Substitutions in a nanobody against a VRR-NUC domain protein

The target, a VRR-NUC domain-containing protein from Hyphomicrobiales: MATPRRIPEWRLQHAAIKALFQARKEGMALRYAASMNAGLRSPRDRAIAKATGMAAGEPDLNIYLPKGRLLQIEYKTEDGELSSEQIDAHAEILDLGFPPVAVVVAKDEDDAANQTLKLVRQRIQDIQ

The starting nanobody: EVQLVESGGGLVQPGGSLRLSCAASGVTSNRYNVGWFRQAPGKGREFVATHSVRGGSDRTNYADSVKGRFTISRDNAGNSVYLQMNSLRAEDTAVYYCLFWNLTKRPGVDNYAYWGQGTQVTVSS

Predicted starting complex, target first:
């Protein structure tokens, strides 16, 4: 019997990306790009990222969908918290007239992948 | 859980008025922000109006295309939200959805957002 382990948030996002990669290969009309806010950077690389527009609180993942639509996702563990920067960014995005950033609270990698694909399929169905 | 039911849609002539209602059941907190979005056929959901509380202050925001014509309101208990739509135009034709959401640190404990099922508004001669 495996002992419970804490799953870091990046593994939730990684599982979601693997699922999106496969769905795209199978013909789903989407494009995804991560903001990579959690990556380790040298002081120089961090300064360059900030100088070129990396924003605190930006959602983890942007998914581009047909008819010019955007799905934005934040990944969290079950006990994860949104930072004040994330809360402010999510509120600002909504104030600009975008749909709310989807917060995927997931217990493990499979759950994160399944919820992500469900959101994508729902957004695609809303277009039709 | 929280369920949202929109009502008040229908067919109306250009220049007419409609009042949409959204009733929430299962709400256990008065901390929800509220809003309206709409979706025309073949398009994504577009922002219409929100009523939110940030930093202890109430805020209302409107899409430029509806300012001066639409008014969002909510009842004192916060369990219902309304959209008064005046001077309706053909481009207002869409399914209108209400939205309740929290901006919270702990989304796994407090649910983040709920959407209604939608009510059709058709503006046509």
């Amino acid at each position: 019997m495996a002992t419970p382990r804490r799953i870091p948030e990046w593994r939730l996002q990684h599982a979601a990306i693997k699922a999106l990669f496969q769905a795209r290969k199978e013909g789903m009309a989407l494009r995804y790009a991560a903001s990579m806010n959690a990556g380790l950077r040298s002081p120089r690389d961090r300064a360059i990222a900030k100088a070129t527009g990396m924003a605190a609180g930006e959602p983890d993942l942007n998914i581009y969908l047909p008819k010019g639509r955007l799905l934005q996702i934040e990944y969290k563990t079950e006990d994860g918290e949104l930072s004040s920067e994330q809360i402010d960014a999510h509120a600002e995005i909504l104030d600009l007239g975008f749909p709310p950033v989807a917060v995927v609270v997931a217990k493990d990698e499979d759950d994160a992948a399944n919820q992500t694909l469900k959101l994508v399929r729902q957004r695609i169905q809303d277009i039709q | 859980e929280v369920q949202l039911v929109e009502s008040g849609g229908g067919l109306v002539q250009p220049g007419g008025s409609l009042r949409l209602s959204c009733a929430a059941s299962g709400v256990t907190s008065n901390r929800y922000n509220v809003g309206w979005f709409r979706q025309a056929p073949g398009k994504g959901r577009e922002f219409v109006a929100t009523h939110s509380v940030r930093g202890g202050s109430d805020r209302t925001n409107y899409a430029d295309s509806v300012k001066g014509r639409f008014t969002i309101s909510r009842d004192n208990a916060g369990n219902s939200v309304y959209l008064q739509m005046n001077s309706l135009r053909a481009e207002d034709t869409a399914v209108y959805y209400c939205l309740f959401w929290n901006l919270t640190k702990r989304p796994g404990v407090d649910n983040y957002a709920y959407w209604g099922q939608g009510t059709q508004v058709t503006v046509s001669s």

Residues are numbered sequentially along each chain, not by an antibody scheme. The target site includes a helix bearing Ile87, Asp88, His90, Ala91, Leu94 and Asp95, flanked by Leu82, Pro100, Val103 and Val105. All structures and outcomes here are a model's predictions, unverified by experiment.

1. Problem: What does methionine in place of Trp101 do in the binder's CDR3? Solution: Predicted affinity rises. Tryptophan rests against the target's Leu94, while methionine also reaches His90 and Pro100, perhaps because a flexible chain fits this surface better than a rigid ring. This variant becomes the current lead.

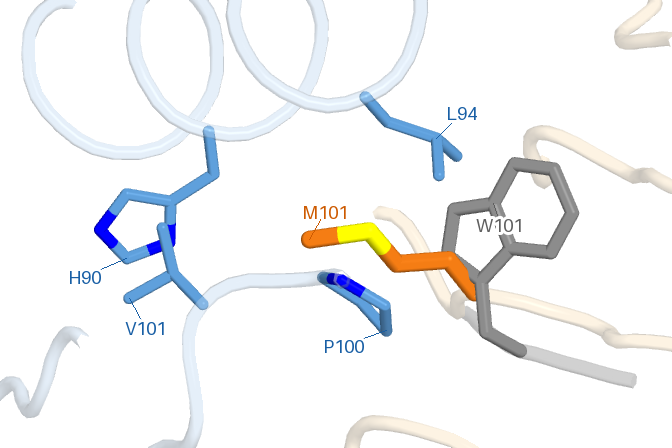
Methionine (orange) replaces Trp101 (gray) near the target's His90, Leu94 and Pro100 (blue). Here and below, any dashes link polar atoms that lie close in one sampled model; the discussion ignores those that don't recur across predictions.

2. Problem: How does leucine in place of Gly108, in CDR3, fare? Solution: The variant is less likely to bind, by the model. Leucine only grazes the target's Val105, and neighboring binder Pro107 loses its contact with that valine. The loop may need glycine's backbone freedom, and the current lead stands.

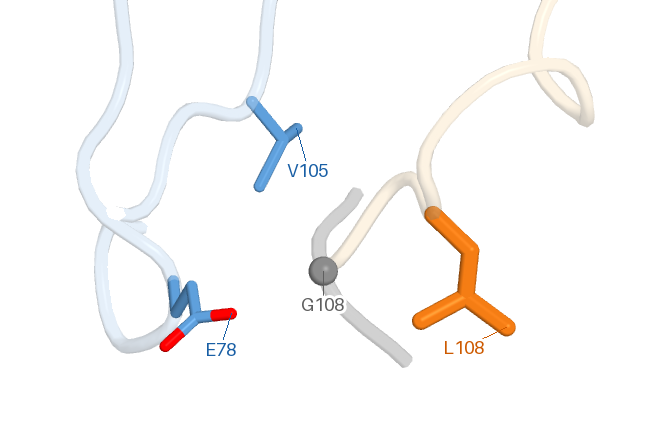
Leucine replaces Gly108 near the target's Glu78 and Val105.

3. Problem: What follows from serine in place of Asn33 in CDR1, with isoleucine in place of Thr104 in CDR3? Solution: Predicted affinity rises, and both are carried forward. Before and after, position 33 merely brushes the target's Ala91 and Leu94, and position 104 its Leu82 and Ile87. Binder Arg31 gains a salt bridge to target Asp88, so the benefit may be indirect, and neither substitution can be credited alone.

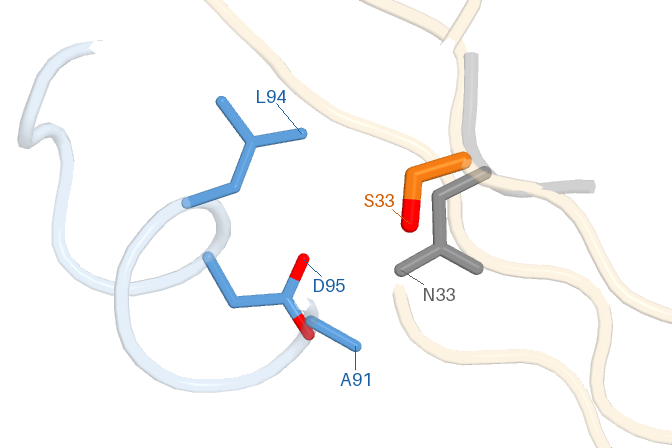
Serine replaces Asn33 near the target's Ala91, Leu94 and Asp95.

4. Problem: What about phenylalanine in place of Ile104? Solution: Predicted affinity falls, so isoleucine stays. The ring makes no more of the target's Leu82 and Ile87 than isoleucine does. Binder Arg45 loses a hydrogen bond to the backbone of target Ile127, but the local contacts do not explain the result.

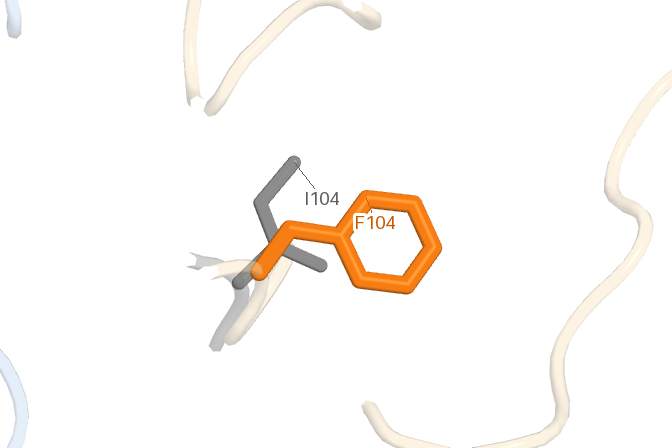
Phenylalanine replaces Ile104, with no target residue close enough to draw.

5. Problem: How does proline in place of Leu99, at the base of CDR3, compare? Solution: By the model, binding is far less likely. Leucine lies against the target's Leu94 and Pro100, whereas proline keeps only Pro100. Proline also lacks a backbone NH and may distort the loop's base, so leucine remains.

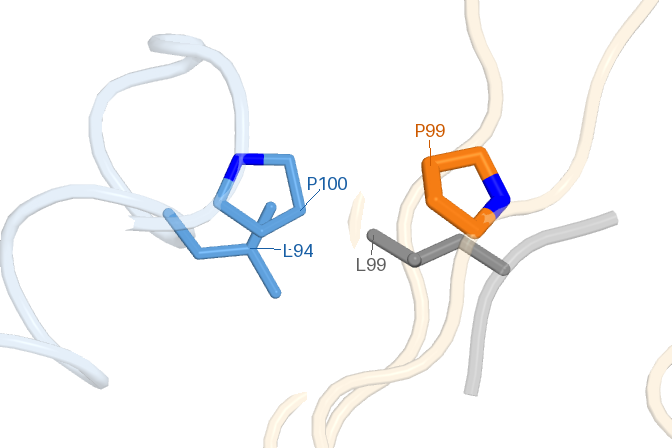
Proline replaces Leu99 near the target's Leu94 and Pro100.

6. Problem: What does lysine in place of Arg54 do in CDR2? Solution: Predicted affinity is about the same. Arginine touches the target's Ala91 and pairs with Asp95, while lysine pairs with Asp88 instead. One salt bridge apparently offsets the other, and the current lead is retained.

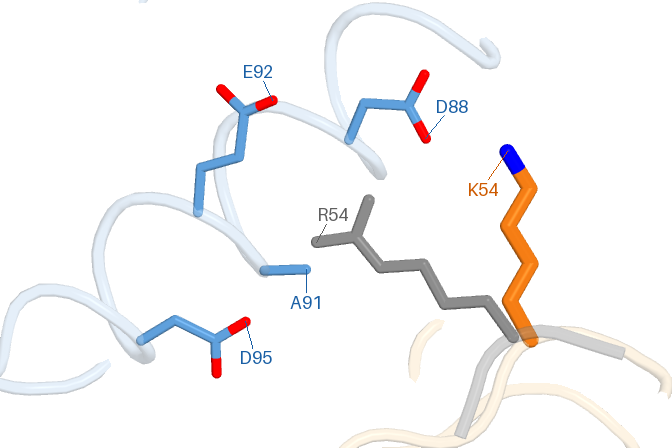
Lysine replaces Arg54 near the target's Asp88, Ala91, Glu92 and Asp95.

7. Problem: What comes of isoleucine in place of Ser33, with proline in place of Lys105 in CDR3? Solution: Predicted affinity falls sharply, and neither is kept. Isoleucine presses on the target's Ala91 and Leu94, but position 105 loses its backbone hydrogen bond to target Leu82, a bond proline cannot donate. Binder Arg31 also loses its salt bridge, and either substitution could be responsible.

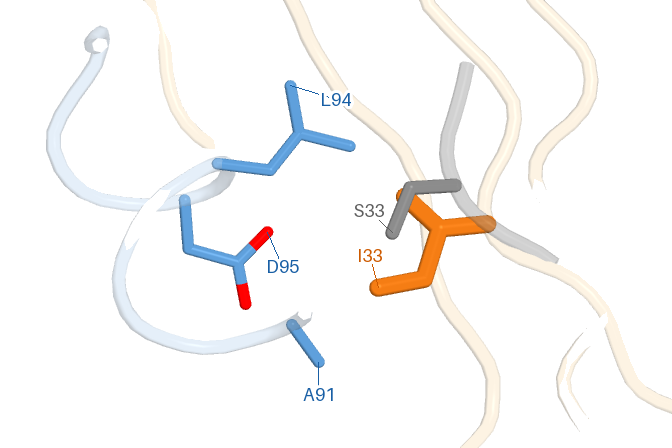
Isoleucine replaces Ser33 near the target's Ala91, Leu94 and Asp95.

8. Problem: How does asparagine in place of Arg31 in CDR1 fare with tyrosine in place of Thr50 in CDR2? Solution: This variant is far less likely to bind, by the model, and is dropped. In the current lead, Arg31 pairs with target Asp88 and Thr50 sits against target Leu94. The variant has no reliable modelled placement, so lost charge and added bulk are only possible causes.

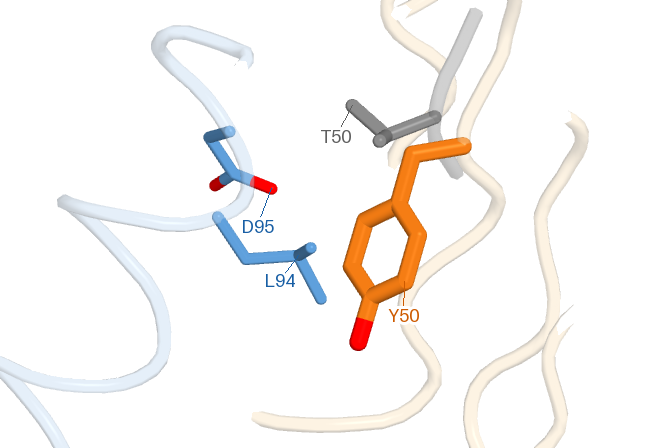
Tyrosine replaces Thr50 near the target's Leu94 and Asp95.

9. Problem: What happens with methionine in place of Arg31 and phenylalanine in place of Lys105? Solution: Predicted affinity drops steeply, and both are discarded. Methionine cannot form the salt bridge to target Asp88 and finds no lasting contact. Phenylalanine meets the target's Leu82, Val103 and Val105, but the backbone bond to Leu82 disappears. Three other CDR3 residues lose contacts, suggesting a displaced loop.

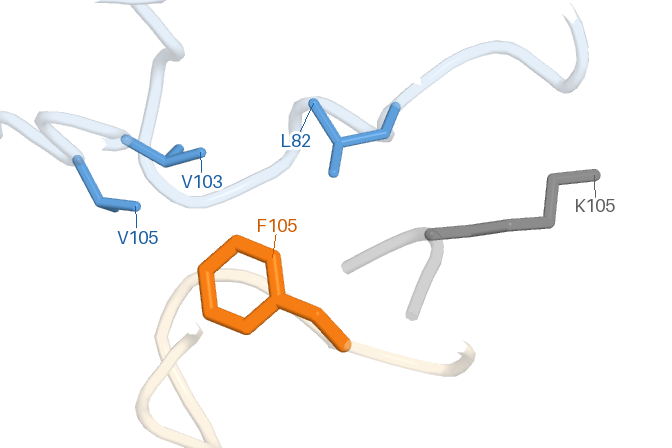
Phenylalanine replaces Lys105 near the target's Leu82, Val103 and Val105, with the old binder overlaid on the new pose.

10. Problem: What about tyrosine in place of Arg54, with proline in place of Lys105? Solution: The model makes binding less likely, and the current lead stands. Tyrosine spreads over the target's Asp88, Ala91, Glu92 and Asp95, exchanging a salt bridge to Asp95 for a hydrogen bond. Proline again removes the backbone bond to target Leu82, which may outweigh that wider contact.

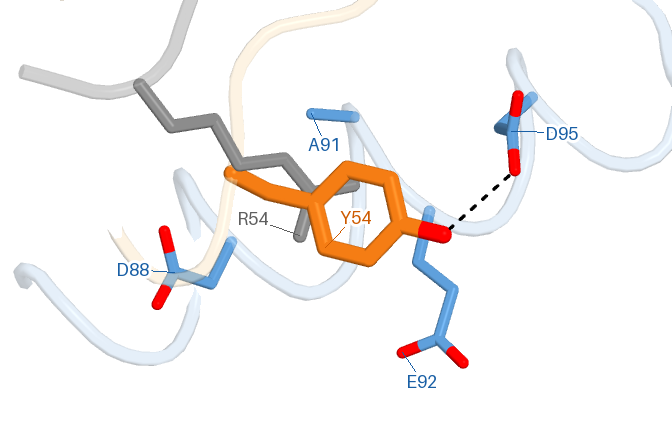
Tyrosine replaces Arg54 near the target's Asp88, Ala91, Glu92 and Asp95, with the old binder overlaid on the new pose.

11. Problem: What follows from arginine in place of Ser52 in CDR2, with tyrosine in place of Leu103 in CDR3? Solution: Predicted affinity rises, and the pair joins the current lead. Arginine turns serine's hydrogen bond with target Asp95 into a salt bridge and touches Ala91. Binder Arg59 also pairs with that aspartate, while Arg54 lets go. Tyrosine keeps leucine's contacts with target Ile87 and Ala91 and adds His90, so both substitutions plausibly help.

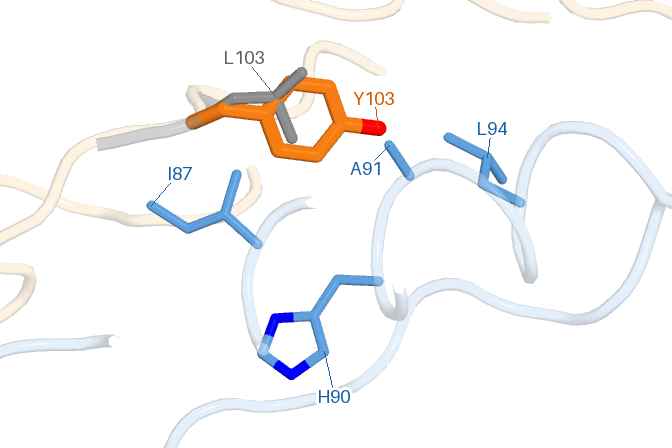
Tyrosine replaces Leu103 near the target's Ile87, His90, Ala91 and Leu94.

12. Problem: How do isoleucine in place of Arg52 and phenylalanine in place of Tyr103 compare? Solution: Predicted affinity falls, and neither is adopted. Phenylalanine preserves tyrosine's contacts, while isoleucine touches the target's Leu94 and Asp95 without a salt bridge. Binder Arg31 also parts from target Asp88. Lost charge pairing is the likelier cause, though it is not isolated.

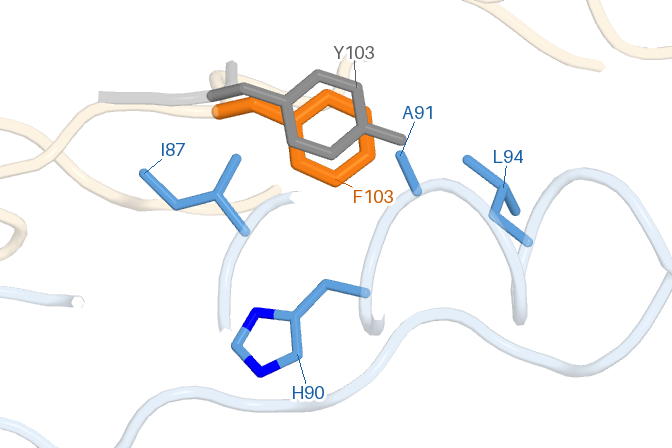
Phenylalanine replaces Tyr103 near the target's Ile87, His90, Ala91 and Leu94.

13. Problem: What comes of isoleucine in place of Ser33, with isoleucine in place of Tyr112 in CDR3? Solution: Binding is far less likely, by the model, so both are dropped. Tyr112 touches the target's Leu82, His90 and Val103 and hydrogen-bonds to His90, whereas isoleucine keeps only Val103. Binder Ile33 again presses on target Ala91 and Leu94 while Arg31 loses its salt bridge, hinting at crowding.

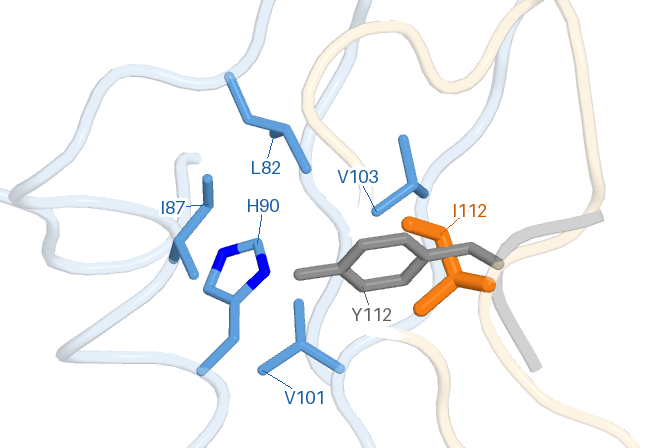
Isoleucine replaces Tyr112 near the target's Leu82, Ile87, His90 and Val103.

14. Problem: What happens with asparagine in place of Arg31 and leucine in place of Tyr103? Solution: Predicted affinity falls, leaving the current lead unchanged. Asparagine gives up the salt bridge to target Asp88 and only skims Ile87, while leucine misses target His90. Binder Arg52 also loses its bridge to target Asp95, so the grip on the helix appears looser at several points.

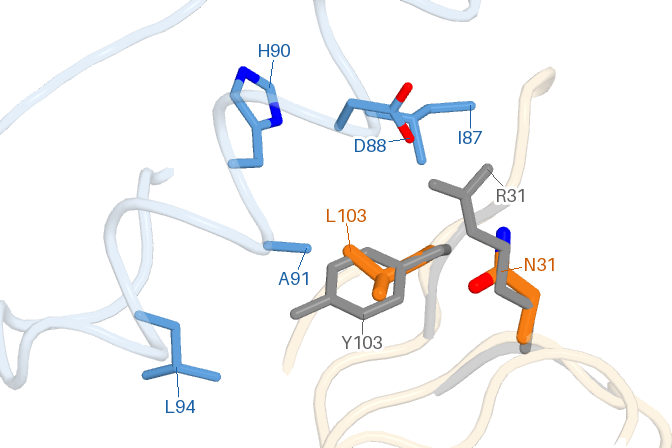
Leucine replaces Tyr103 and asparagine replaces Arg31 near the target's Ile87, Asp88, His90 and Ala91.

15. Problem: What does tryptophan in place of Ser33 do? Solution: The variant is far less likely to bind, by the model, and serine stays. Serine only brushes the target's Leu94, and with tryptophan no dependable complex is predicted. Together with the two Ile33 variants, this suggests little room against the helix.

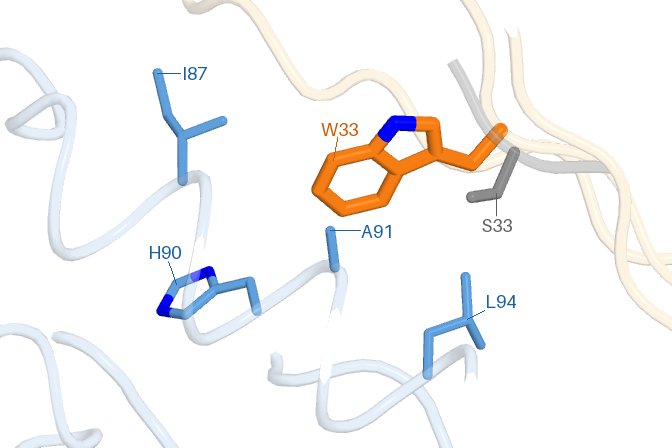
Tryptophan replaces Ser33 near the target's Ile87, His90, Ala91 and Leu94.

16. Problem: How does alanine in place of Lys105 fare? Solution: Predicted affinity is essentially unchanged, and lysine is retained. Alanine preserves the backbone hydrogen bond to target Leu82, which the proline and phenylalanine variants lose. The backbone therefore seems to matter more here than the charge.

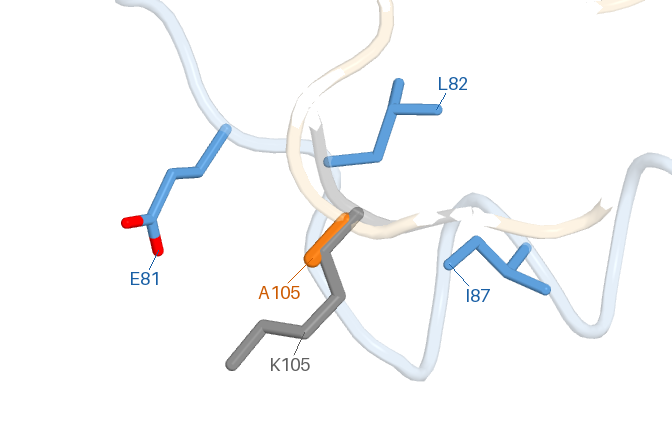
Alanine replaces Lys105 near the target's Glu81, Leu82 and Ile87.

The best design overall is variant 11, carrying Ser33, Arg52, Met101, Tyr103 and Ile104. By the model, it is far more likely to bind than the starting nanobody, though its interface is predicted with only moderate confidence.

Its sequence: EVQLVESGGGLVQPGGSLRLSCAASGVTSNRYSVGWFRQAPGKGREFVATHRVRGGSDRTNYADSVKGRFTISRDNAGNSVYLQMNSLRAEDTAVYYCLFMNYIKRPGVDNYAYWGQGTQVTVSS

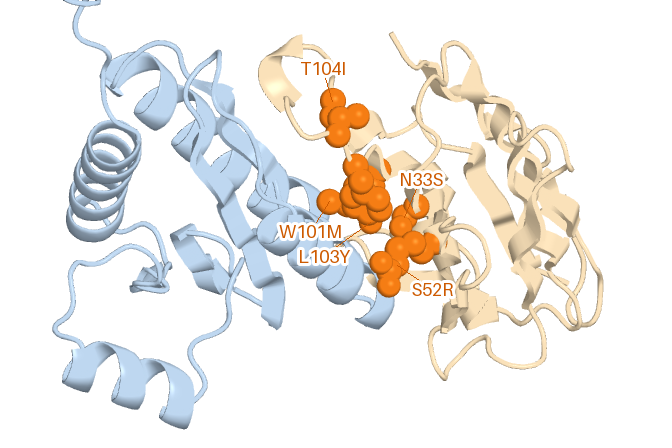
The final complex shows the target in pale blue and the binder in pale orange, with side chains that differ from the start as orange spheres.

The predictions favor a binder that covers the target's nonpolar patch and pairs with its acidic edges. Binder Leu99 and a flexible Met101 cover target Leu94 and Pro100. An aromatic ring at binder position 103 spans target Ile87, His90 and Ala91, and binder Tyr112 adds a hydrogen bond to His90. Positive charge suits the target's aspartates, with binder Arg31 meeting Asp88, and Arg52 and Arg59 meeting Asp95. The binder's framework extends the interface, with Phe37 on target Leu94 and Pro99, and Arg45 paired with target Asp126.

The predictions also favor a small residue at binder position 33, glycine at 108, and a backbone at 105 able to hydrogen-bond to target Leu82. They weigh against proline at 99 and phenylalanine at 104. Less directly, from paired substitutions, they weigh against proline or phenylalanine at 105, removing the charge at 31 or 52, and losing the tyrosine at 112.